# Antibody variants against a WYL domain-containing protein

The target is a WYL domain-containing protein from Flavobacteriaceae.

Target sequence: MHRNLFIRSINEKLIIKLTFNSIEKGILTRNCIPFDFGPSRRFRDKSQRYHFLVLDGASGRHNLSILPIQIVKIELTEKHFSPSDFIKWKPNWFIKRNWGVYS

Starting antibody Fv, numbered sequentially along each chain: VH: EVQLLESGGGLVQPGGSLRLSCAASGFNFSSNDMSWVRQAPGKGLEWVSSISAEDGFTYYADSVKGRFTISRDNSKNTLYLQMNSLRAEDTAVYYCARETLYPADSPTTDAVWGQGTTVTVSS VL: QAVLTQPASLSASPGASASLTCTLRSGINVGIYGIYWYQQKPGSPPQYLLRYRSDSVKQQGSGVPSRFSGSKDASANAGILLISGLQSEDEADYYCMIYHSLRQVFGGGTKLTVL

This is the structural model for those sequences.
């Protein structure tokens, strides 16, 4: 189940390889920092979405918010991120985590 | 037998450029994350750069970012390091390495290192 | 402060054991990291020895003798490489490494002398 891997990667601060079905581009695989699961302000339907920072997008790093059905596969890596690598402001997370000052 | 063979090292003046190559054999090159690690004379190991499997994400040490470019040609099973604006501090043996594979819980391959190629940056 | 700290040198007798430490900087918890160990003999490239995250998540490098093993000391925030039954061929430099903050981070290395 993708949820368990996603939560583990947040707790262990692991970069993941995400394979997902992009509505615009079909199946893609990207290296990502996972950071939350919950509604996105960009979508009025309050649908629960997985939130990632894509590291290897064609135009550089960018946020990605996708529905659970769009996830094809999550693969954990041994590569750790630090929250300070990408968090610039006080977060308000849906998923609890122990990220120190960025919790 | 897994084998990594570096080439392209040599003596170069400060400000110059070199391109290192690493020929890989004995494994599925395109499926593996690859890296360059260097060792200055009498010093420890210093990570330089990594490139993820396929044509994936590149990572650089701060000391080389903007000057070095890692790349791979999966059709030739070859890893490259383009080194520009070379400095005396870049003098080292440069090793090509295959990283251990994911996943975090059960890596399936050993890390493998080549024999190294020597870069000397001197006037 | 360095991310990984290793003692510069360690001496031990043939047949004894050596315990090589790799201490993580305060604020980086050893408990969630896989600790990678490499051996380097003079004039040779480094060789992968093993990876240790926990007793259930570990990997011995191909051909590496079982007398090499990994562990952690949580109270010291350190990874440990244990070499038992020391042989003269174990005299080498030993490096630890972790994947941290999008980088590979090496320790400074420990020169093990077998006397």
């Amino acid at each position: 189940m993708h949820r368990n891997l996603f939560i583990r990667s947040i707790n262990e601060k692991l970069i993941i390889k995400l394979t997902f079905n992009s509505i615009e581009k079909g199946i893609l695989t990207r290296n990502c920092i996972p950071f939350d699961f919950g509604p996105s302000r960009r979508f009025r339907d309050k649908s629960q979405r997985y939130h990632f920072l894509v590291l290897d997008g064609a135009s550089g790093r960018h946020n990605l918010s996708i529905l659970p059905i769009q996830i094809v596969k999550i693969e954990l890596t041994e590569k750790h991120f630090s929250p300070s690598d990408f968090i610039k402001w006080k977060p308000n997370w849906f998923i609890k985590r122990n990220w120190g000052v960025y919790s | 037998e897994v084998q990594l063979l570096e080439s392209g090292g040599g003596l170069v003046q400060p400000g110059g450029s070199l391109r290192l190559s690493c020929a890989a054999s004995g494994f599925n090159f395109s499926s593996n994350d690859m890296s360059w690690v260097r060792q200055a004379p009498g010093k420890g190991l210093e990570w330089v750069s990594s490139i993820s499997a396929e044509d994936g994400f590149t990572y650089y040490a701060d000391s080389v970012k903007g000057r070095f470019t890692i790349s791979r040609d999966n059709s030739k099973n070859t890893l490259y390091l383009q080194m520009n604006s070379l400095r005396a501090e870049d003098t080292a043996v440069y090793y090509c390495a295959r990283e251990t594979l994911y996943p975090a819980d059960s890596p399936t391959t050993d890390a493998v290192w080549g024999q190294g190629t020597t870069v000397t940056v001197s006037s | 402060q360095a991310v990984l700290t290793q003692p510069a040198s360690l001496s031990a007798s043939p047949g004894a054991s050596a315990s090589l430490t790799c201490t993580l900087r305060s604020g980086i918890n050893v408990g969630i990291y896989g600790i990678y160990w490499y051996q380097q003999k003079p004039g040779s490239p480094p060789q992968y020895l093993l990876r240790y995250r926990s007793d259930s998540v570990k990997q011995q490098g191909s051909g590496v003798p079982s007398r090499f093993s990994g562990s952690k000391d949580a109270s010291a925030n350190a990874g440990i490489l244990l070499i038992s039954g020391l042989q003269s061929e174990d005299e080498a430099d030993y490096y630890c490494m972790i994947y941290h903050s999008l980088r590979q981070v090496f320790g400074g290395g420990t020169k093990l002398t077998v006397l």

All structures and binding effects here are computed, and none has been tested experimentally.

## The CDR1 loops and heavy-chain CDR2

Heavy-chain Asp33 forms salt bridges with target Lys17 and Lys79, while light-chain Tyr33 rests against target His80 and light-chain Gly34 grazes target Glu78. What does heavy-chain D33G + light-chain Y33L + G34A do to binding?

Prediction: It impairs binding severely, so the starting design remains the reference. No reliable pose emerges. Losing the salt bridges may contribute, but these mutations are not tested separately.

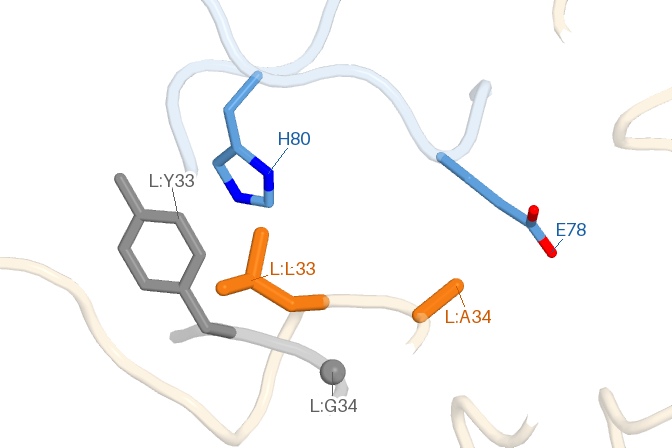
Light-chain Y33L + G34A near target Glu78 and His80, with old side chains gray, new ones orange and target residues blue. Throughout, dashed lines are the polar contacts of just the one model drawn; the discussion ignores those that don't recur across predictions.

Heavy-chain Glu54 has no lasting target contact. Gain, loss or no change from E54I?

Prediction: Gain, and this becomes the reference. Ile54 lies against target Lys17 and Thr29, and heavy-chain Asp55 and Phe57 gain contacts too. A nonpolar side chain probably helps seat the whole loop.

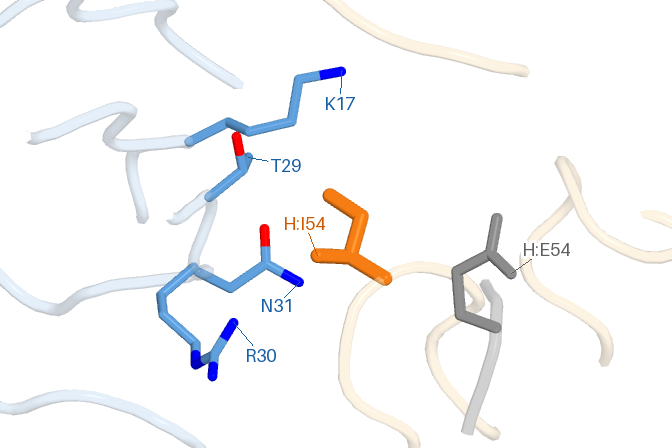
Heavy-chain E54I near target Lys17 and Thr29, with the old binder overlaid on the new pose.

## Around heavy-chain CDR3

Heavy-chain Ala104 makes a backbone hydrogen bond with target Leu76, and heavy-chain Asp105 pairs with target Arg8. Light-chain Arg53, also near that arginine, pairs with target Glu12 and Glu78. Will heavy-chain A104R + D105E + light-chain R53Y let the binder engage more strongly?

Prediction: No, far less strongly, and the reference stays. The pose is uncertain, though crowding at heavy-chain 104 and lost charge pairing are plausible causes.

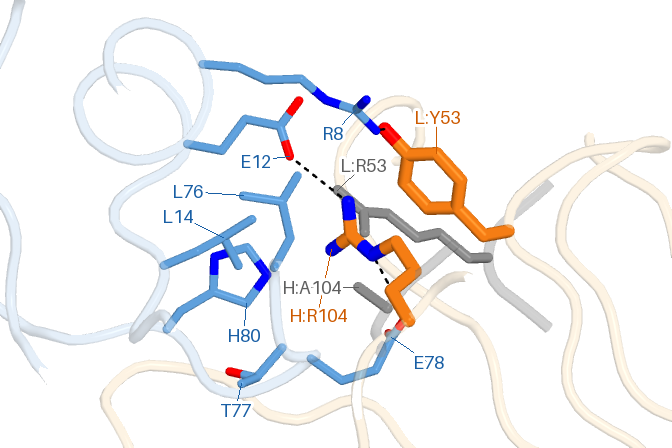
Heavy-chain A104R + light-chain R53Y near target Arg8, Glu12, Leu76 and Glu78.

Heavy-chain Tyr102 leans on target Thr77. If the binder carries Y102D, does binding get stronger?

Prediction: No, it weakens sharply, and the mutation is dropped. No dependable pose is found, but the added negative charge may repel target Glu78.

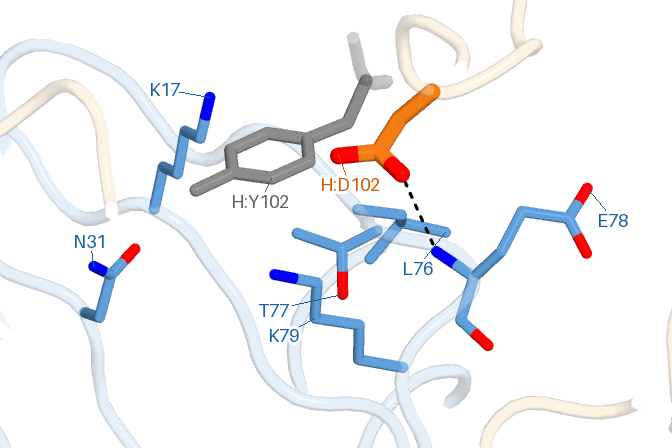
Heavy-chain Y102D beside target Thr77, Glu78 and Lys79.

Heavy-chain Pro103 only brushes target Leu76. Does P103V leave the target bound more firmly than the reference does?

Prediction: No, much less firmly, so proline stays. The variant cannot be placed confidently, and such a faint contact does not explain the loss. Valine's branching next to the backbone might distort the loop.

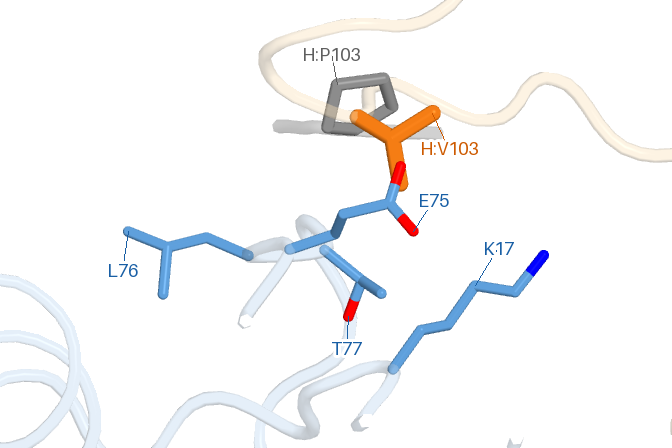
Heavy-chain P103V near target Glu75 and Leu76.

## Heavy-chain CDR2 and CDR1

Heavy-chain Phe57 lies against target Leu55, Asp56, Gly57, Gly60 and Arg61. Briefly, how does F57Y affect binding?

Prediction: It improves binding and joins the reference. Tyrosine touches the same residues, so the contacts leave the gain unexplained. Its hydroxyl may suit these partly polar surroundings.

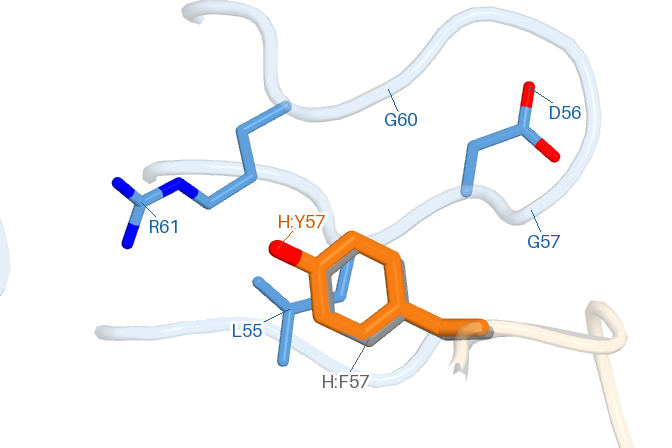
Heavy-chain F57Y among target Leu55, Asp56 and Arg61.

Heavy-chain Asn28 makes no persistent contact with the target. Gain, loss or no change from N28T?

Prediction: Essentially no change, and the reference is kept. Threonine likewise finds no steady partner, which probably explains why the swap matters little.

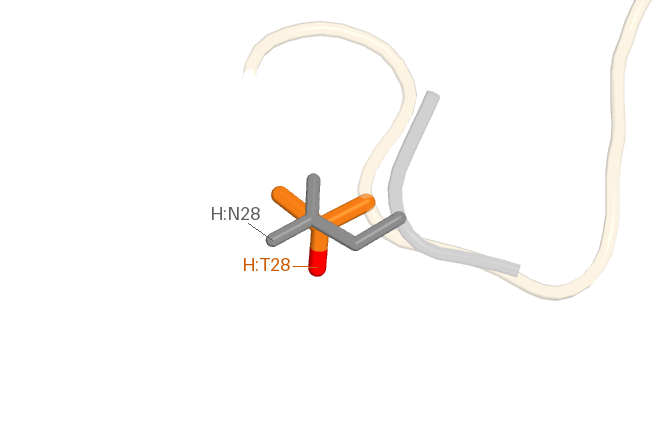
Heavy-chain N28T, with no target residue close enough to draw.

## The loops around target Glu78 and Glu12

Heavy-chain Tyr102 now contacts target Glu78, and heavy-chain Ala104 bonds to the backbone of target Leu76. Light-chain Ile32 touches target Glu12 and His80, while light-chain Arg53 pairs with that glutamate. Will heavy-chain Y102I + A104I + light-chain I32R + R53K engage the target more strongly?

Prediction: No, far less strongly, and the reference stands. With simultaneous mutations and no trustworthy pose, the cause cannot be assigned.

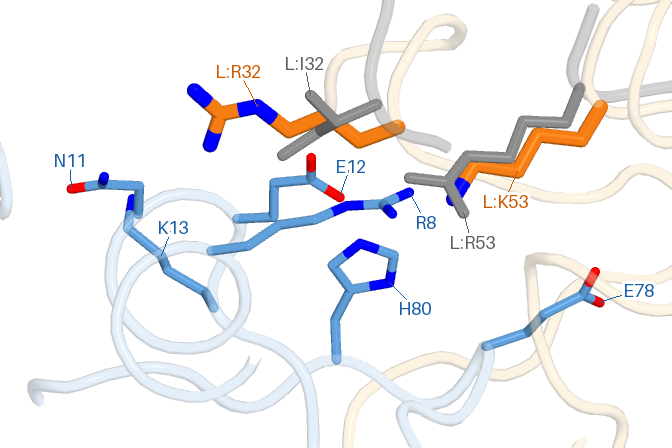
Light-chain I32R + R53K near target Arg8, Glu12 and His80.

Heavy-chain Asn28 and Asn32 lack steady contacts. Light-chain Gly34 grazes target Glu78, and light-chain Tyr99 rests on target Glu78 and Lys79. With heavy-chain N28T + N32Y + light-chain G34S + Y99N, does binding get stronger?

Prediction: Yes, it strengthens, and all four mutations carry forward. Light-chain Ser34 hydrogen-bonds to target Glu78, and light-chain Asn99 bonds to that residue's backbone while still touching target Lys79. The mutated heavy-chain residues remain unengaged, although heavy-chain Asp55 gains a bond to the backbone of target Asn31. These polar contacts may explain the gain, but no single mutation can be credited.

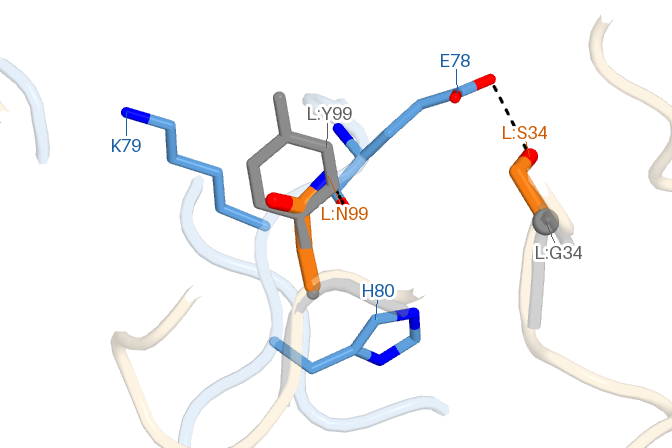
Light-chain G34S + Y99N beside target Glu78 and Lys79.

Heavy-chain Tyr102 contacts target Thr77 and Glu78, heavy-chain Pro103 skims target Leu76, and light-chain Tyr36 hydrogen-bonds to target Glu78. Does heavy-chain Y102S + P103L + light-chain Y36F hold the target more firmly than the reference?

Prediction: Yes, more firmly, making this the new reference. Heavy-chain Leu103 settles against target Glu75, while heavy-chain Ser102 and light-chain Phe36 make only glancing contacts. Heavy-chain Asp55 loses its bond to target Asn31. The leucine's packing may outweigh these losses, though its effect is not isolated.

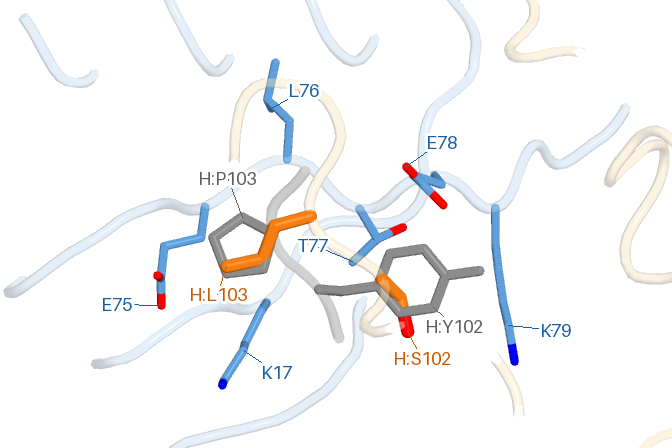
Heavy-chain Y102S + P103L near target Glu75, Thr77 and Glu78.

Heavy-chain Ser102 brushes target Thr77 and Glu78, and heavy-chain Leu103 meets target Glu75. Light-chain Ile32 touches target Glu12 and His80, and light-chain Asn99 touches target Lys79. What does heavy-chain S102I + L103P + light-chain I32R + N99Y do to binding?

Prediction: It impairs binding greatly, and the reference is unchanged. Light-chain Arg32 gains a salt bridge to target Glu12, and heavy-chain Ile102 and light-chain Tyr99 contact target Glu78, but the packing against target Glu75 disappears. The contacts alone do not explain so large a loss.

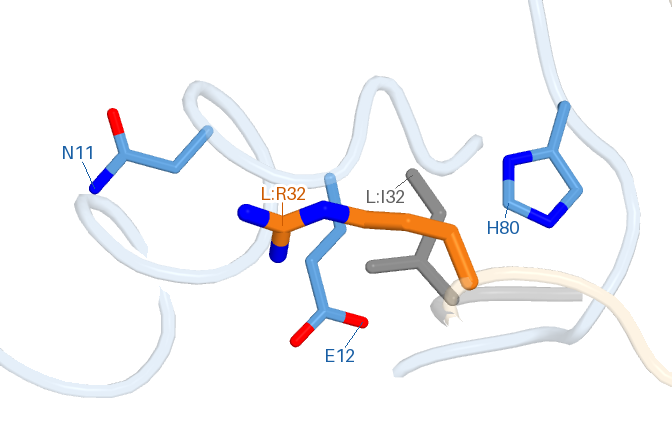
Light-chain I32R near target Glu12 and His80.

## Light-chain CDR3 and heavy-chain CDR2

Light-chain Leu102 nestles against target Ile15, Phe81 and Asp85, with a backbone bond to target His80. Gain, loss or no change from L102N?

Prediction: A large loss, so leucine stays. Asparagine keeps the backbone bond and hydrogen-bonds to target Asp85, but the packing goes, as do bonds from light-chain Ile32 and Ser101. This patch probably needs nonpolar cover.

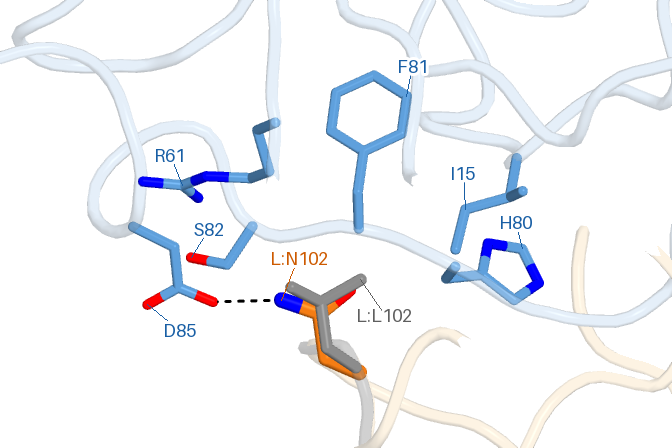
Light-chain L102N beside target Ile15, Phe81 and Asp85.

Light-chain His100 lightly touches target His80 and Ser82. Will H100Q let the binder engage more strongly?

Prediction: No, much less strongly, so histidine is retained. Glutamine still grazes target His80, but light-chain Ile32 loses its bond to that residue, and light-chain Ser101 loses bonds to target Ser82 and Asp85. Histidine may hold these neighbors in position.

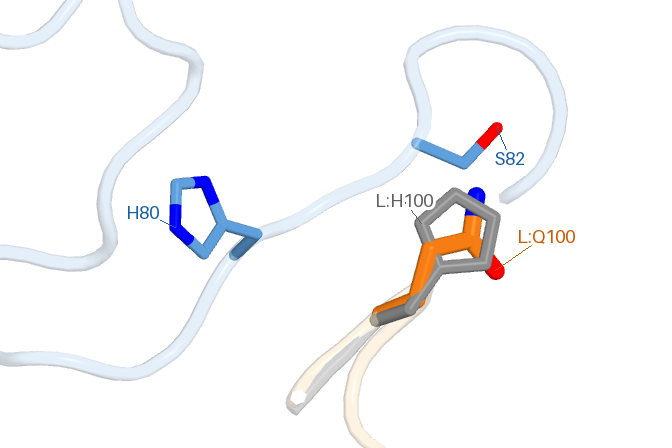
Light-chain H100Q near target His80 and Ser82.

Heavy-chain Asp55 pairs with target Arg30, lies against target Asp56 and shares a backbone bond with target Gly57. Heavy-chain Tyr59 skims target Ile15 and Leu55, and heavy-chain Leu103 contacts target Glu75. If the binder carries heavy-chain D55W + Y59L + L103H, does binding get stronger?

Prediction: No, it weakens, and the reference holds. The new residues make only marginal contacts. Heavy-chain Tyr57 gains contact with target Asn31, but heavy-chain Ser52 and Ile54 lose their partners. Bulky tryptophan may displace the loop, though the other mutations could contribute.

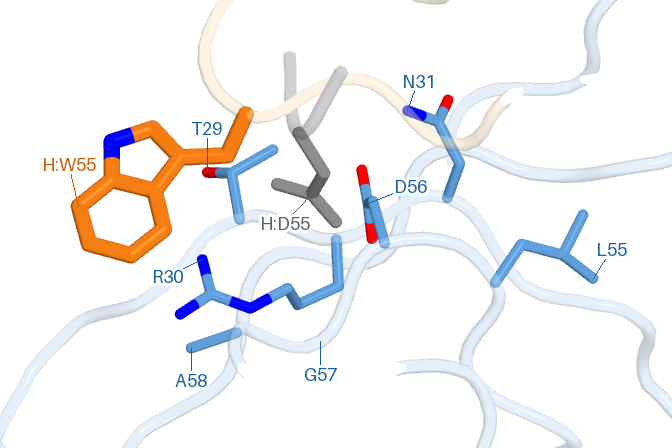
Heavy-chain D55W near target Arg30, Asp56 and Gly57.

Light-chain Leu102 covers target Ile15, Phe81 and Asp85. Does L102D leave the target bound more firmly than the reference does?

Prediction: No, far less firmly, and the mutation is dropped. No convincing pose appears. Aspartate probably sacrifices nonpolar packing, as asparagine does, and may also repel target Asp85.

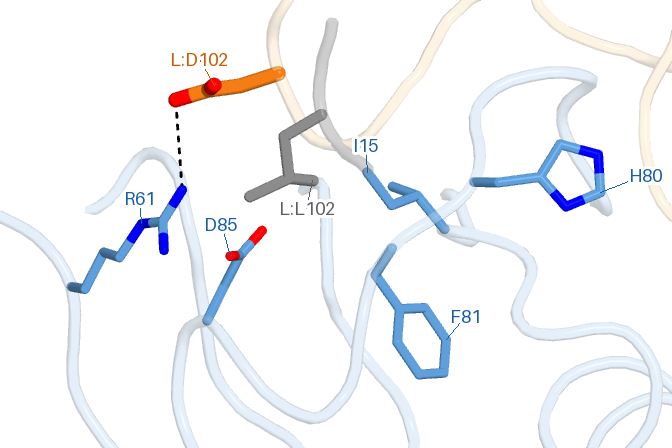
Light-chain L102D near target Ile15, Phe81 and Asp85.

## The whole interface

The best design carries heavy-chain N28T + N32Y + E54I + F57Y + Y102S + P103L and light-chain G34S + Y36F + Y99N. It is predicted to bind far better than the start.

Its sequence: VH: EVQLLESGGGLVQPGGSLRLSCAASGFTFSSYDMSWVRQAPGKGLEWVSSISAIDGYTYYADSVKGRFTISRDNSKNTLYLQMNSLRAEDTAVYYCARETLSLADSPTTDAVWGQGTTVTVSS VL: QAVLTQPASLSASPGASASLTCTLRSGINVGIYSIFWYQQKPGSPPQYLLRYRSDSVKQQGSGVPSRFSGSKDASANAGILLISGLQSEDEADYYCMINHSLRQVFGGGTKLTVL

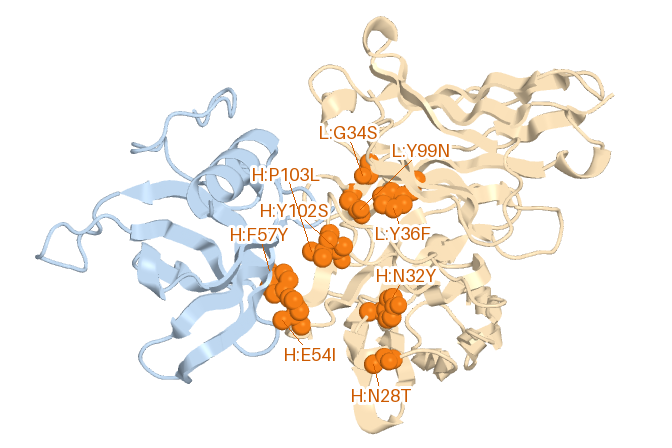
The complete complex, with the target pale blue, the binder pale orange and side chains that differ from the start as orange spheres.

The predictions favor nonpolar side chains at light-chain 102, against target Ile15 and Phe81, and at heavy-chain 54, against target Lys17 and Thr29. Single mutations also support heavy-chain Tyr57 and light-chain His100. Heavy-chain Leu103 and small polar residues at heavy-chain 102 and light-chain 34 and 99 are favored only within combinations.

The favored design also matches charges. Heavy-chain Asp33 and Glu99 pair with target Lys79, and heavy-chain Asp55 and Asp105 with target Arg30 and Arg8, respectively. Light-chain Arg51 and Arg53 likewise meet target Glu78 and Glu12. Backbone bonds tie heavy-chain Ala104 to target Leu76, and light-chain Ile32, Ser101 and Leu102 to target His80.

The predictions argue against asparagine or aspartate at light-chain 102, glutamine at light-chain 100, aspartate at heavy-chain 102 and valine at heavy-chain 103.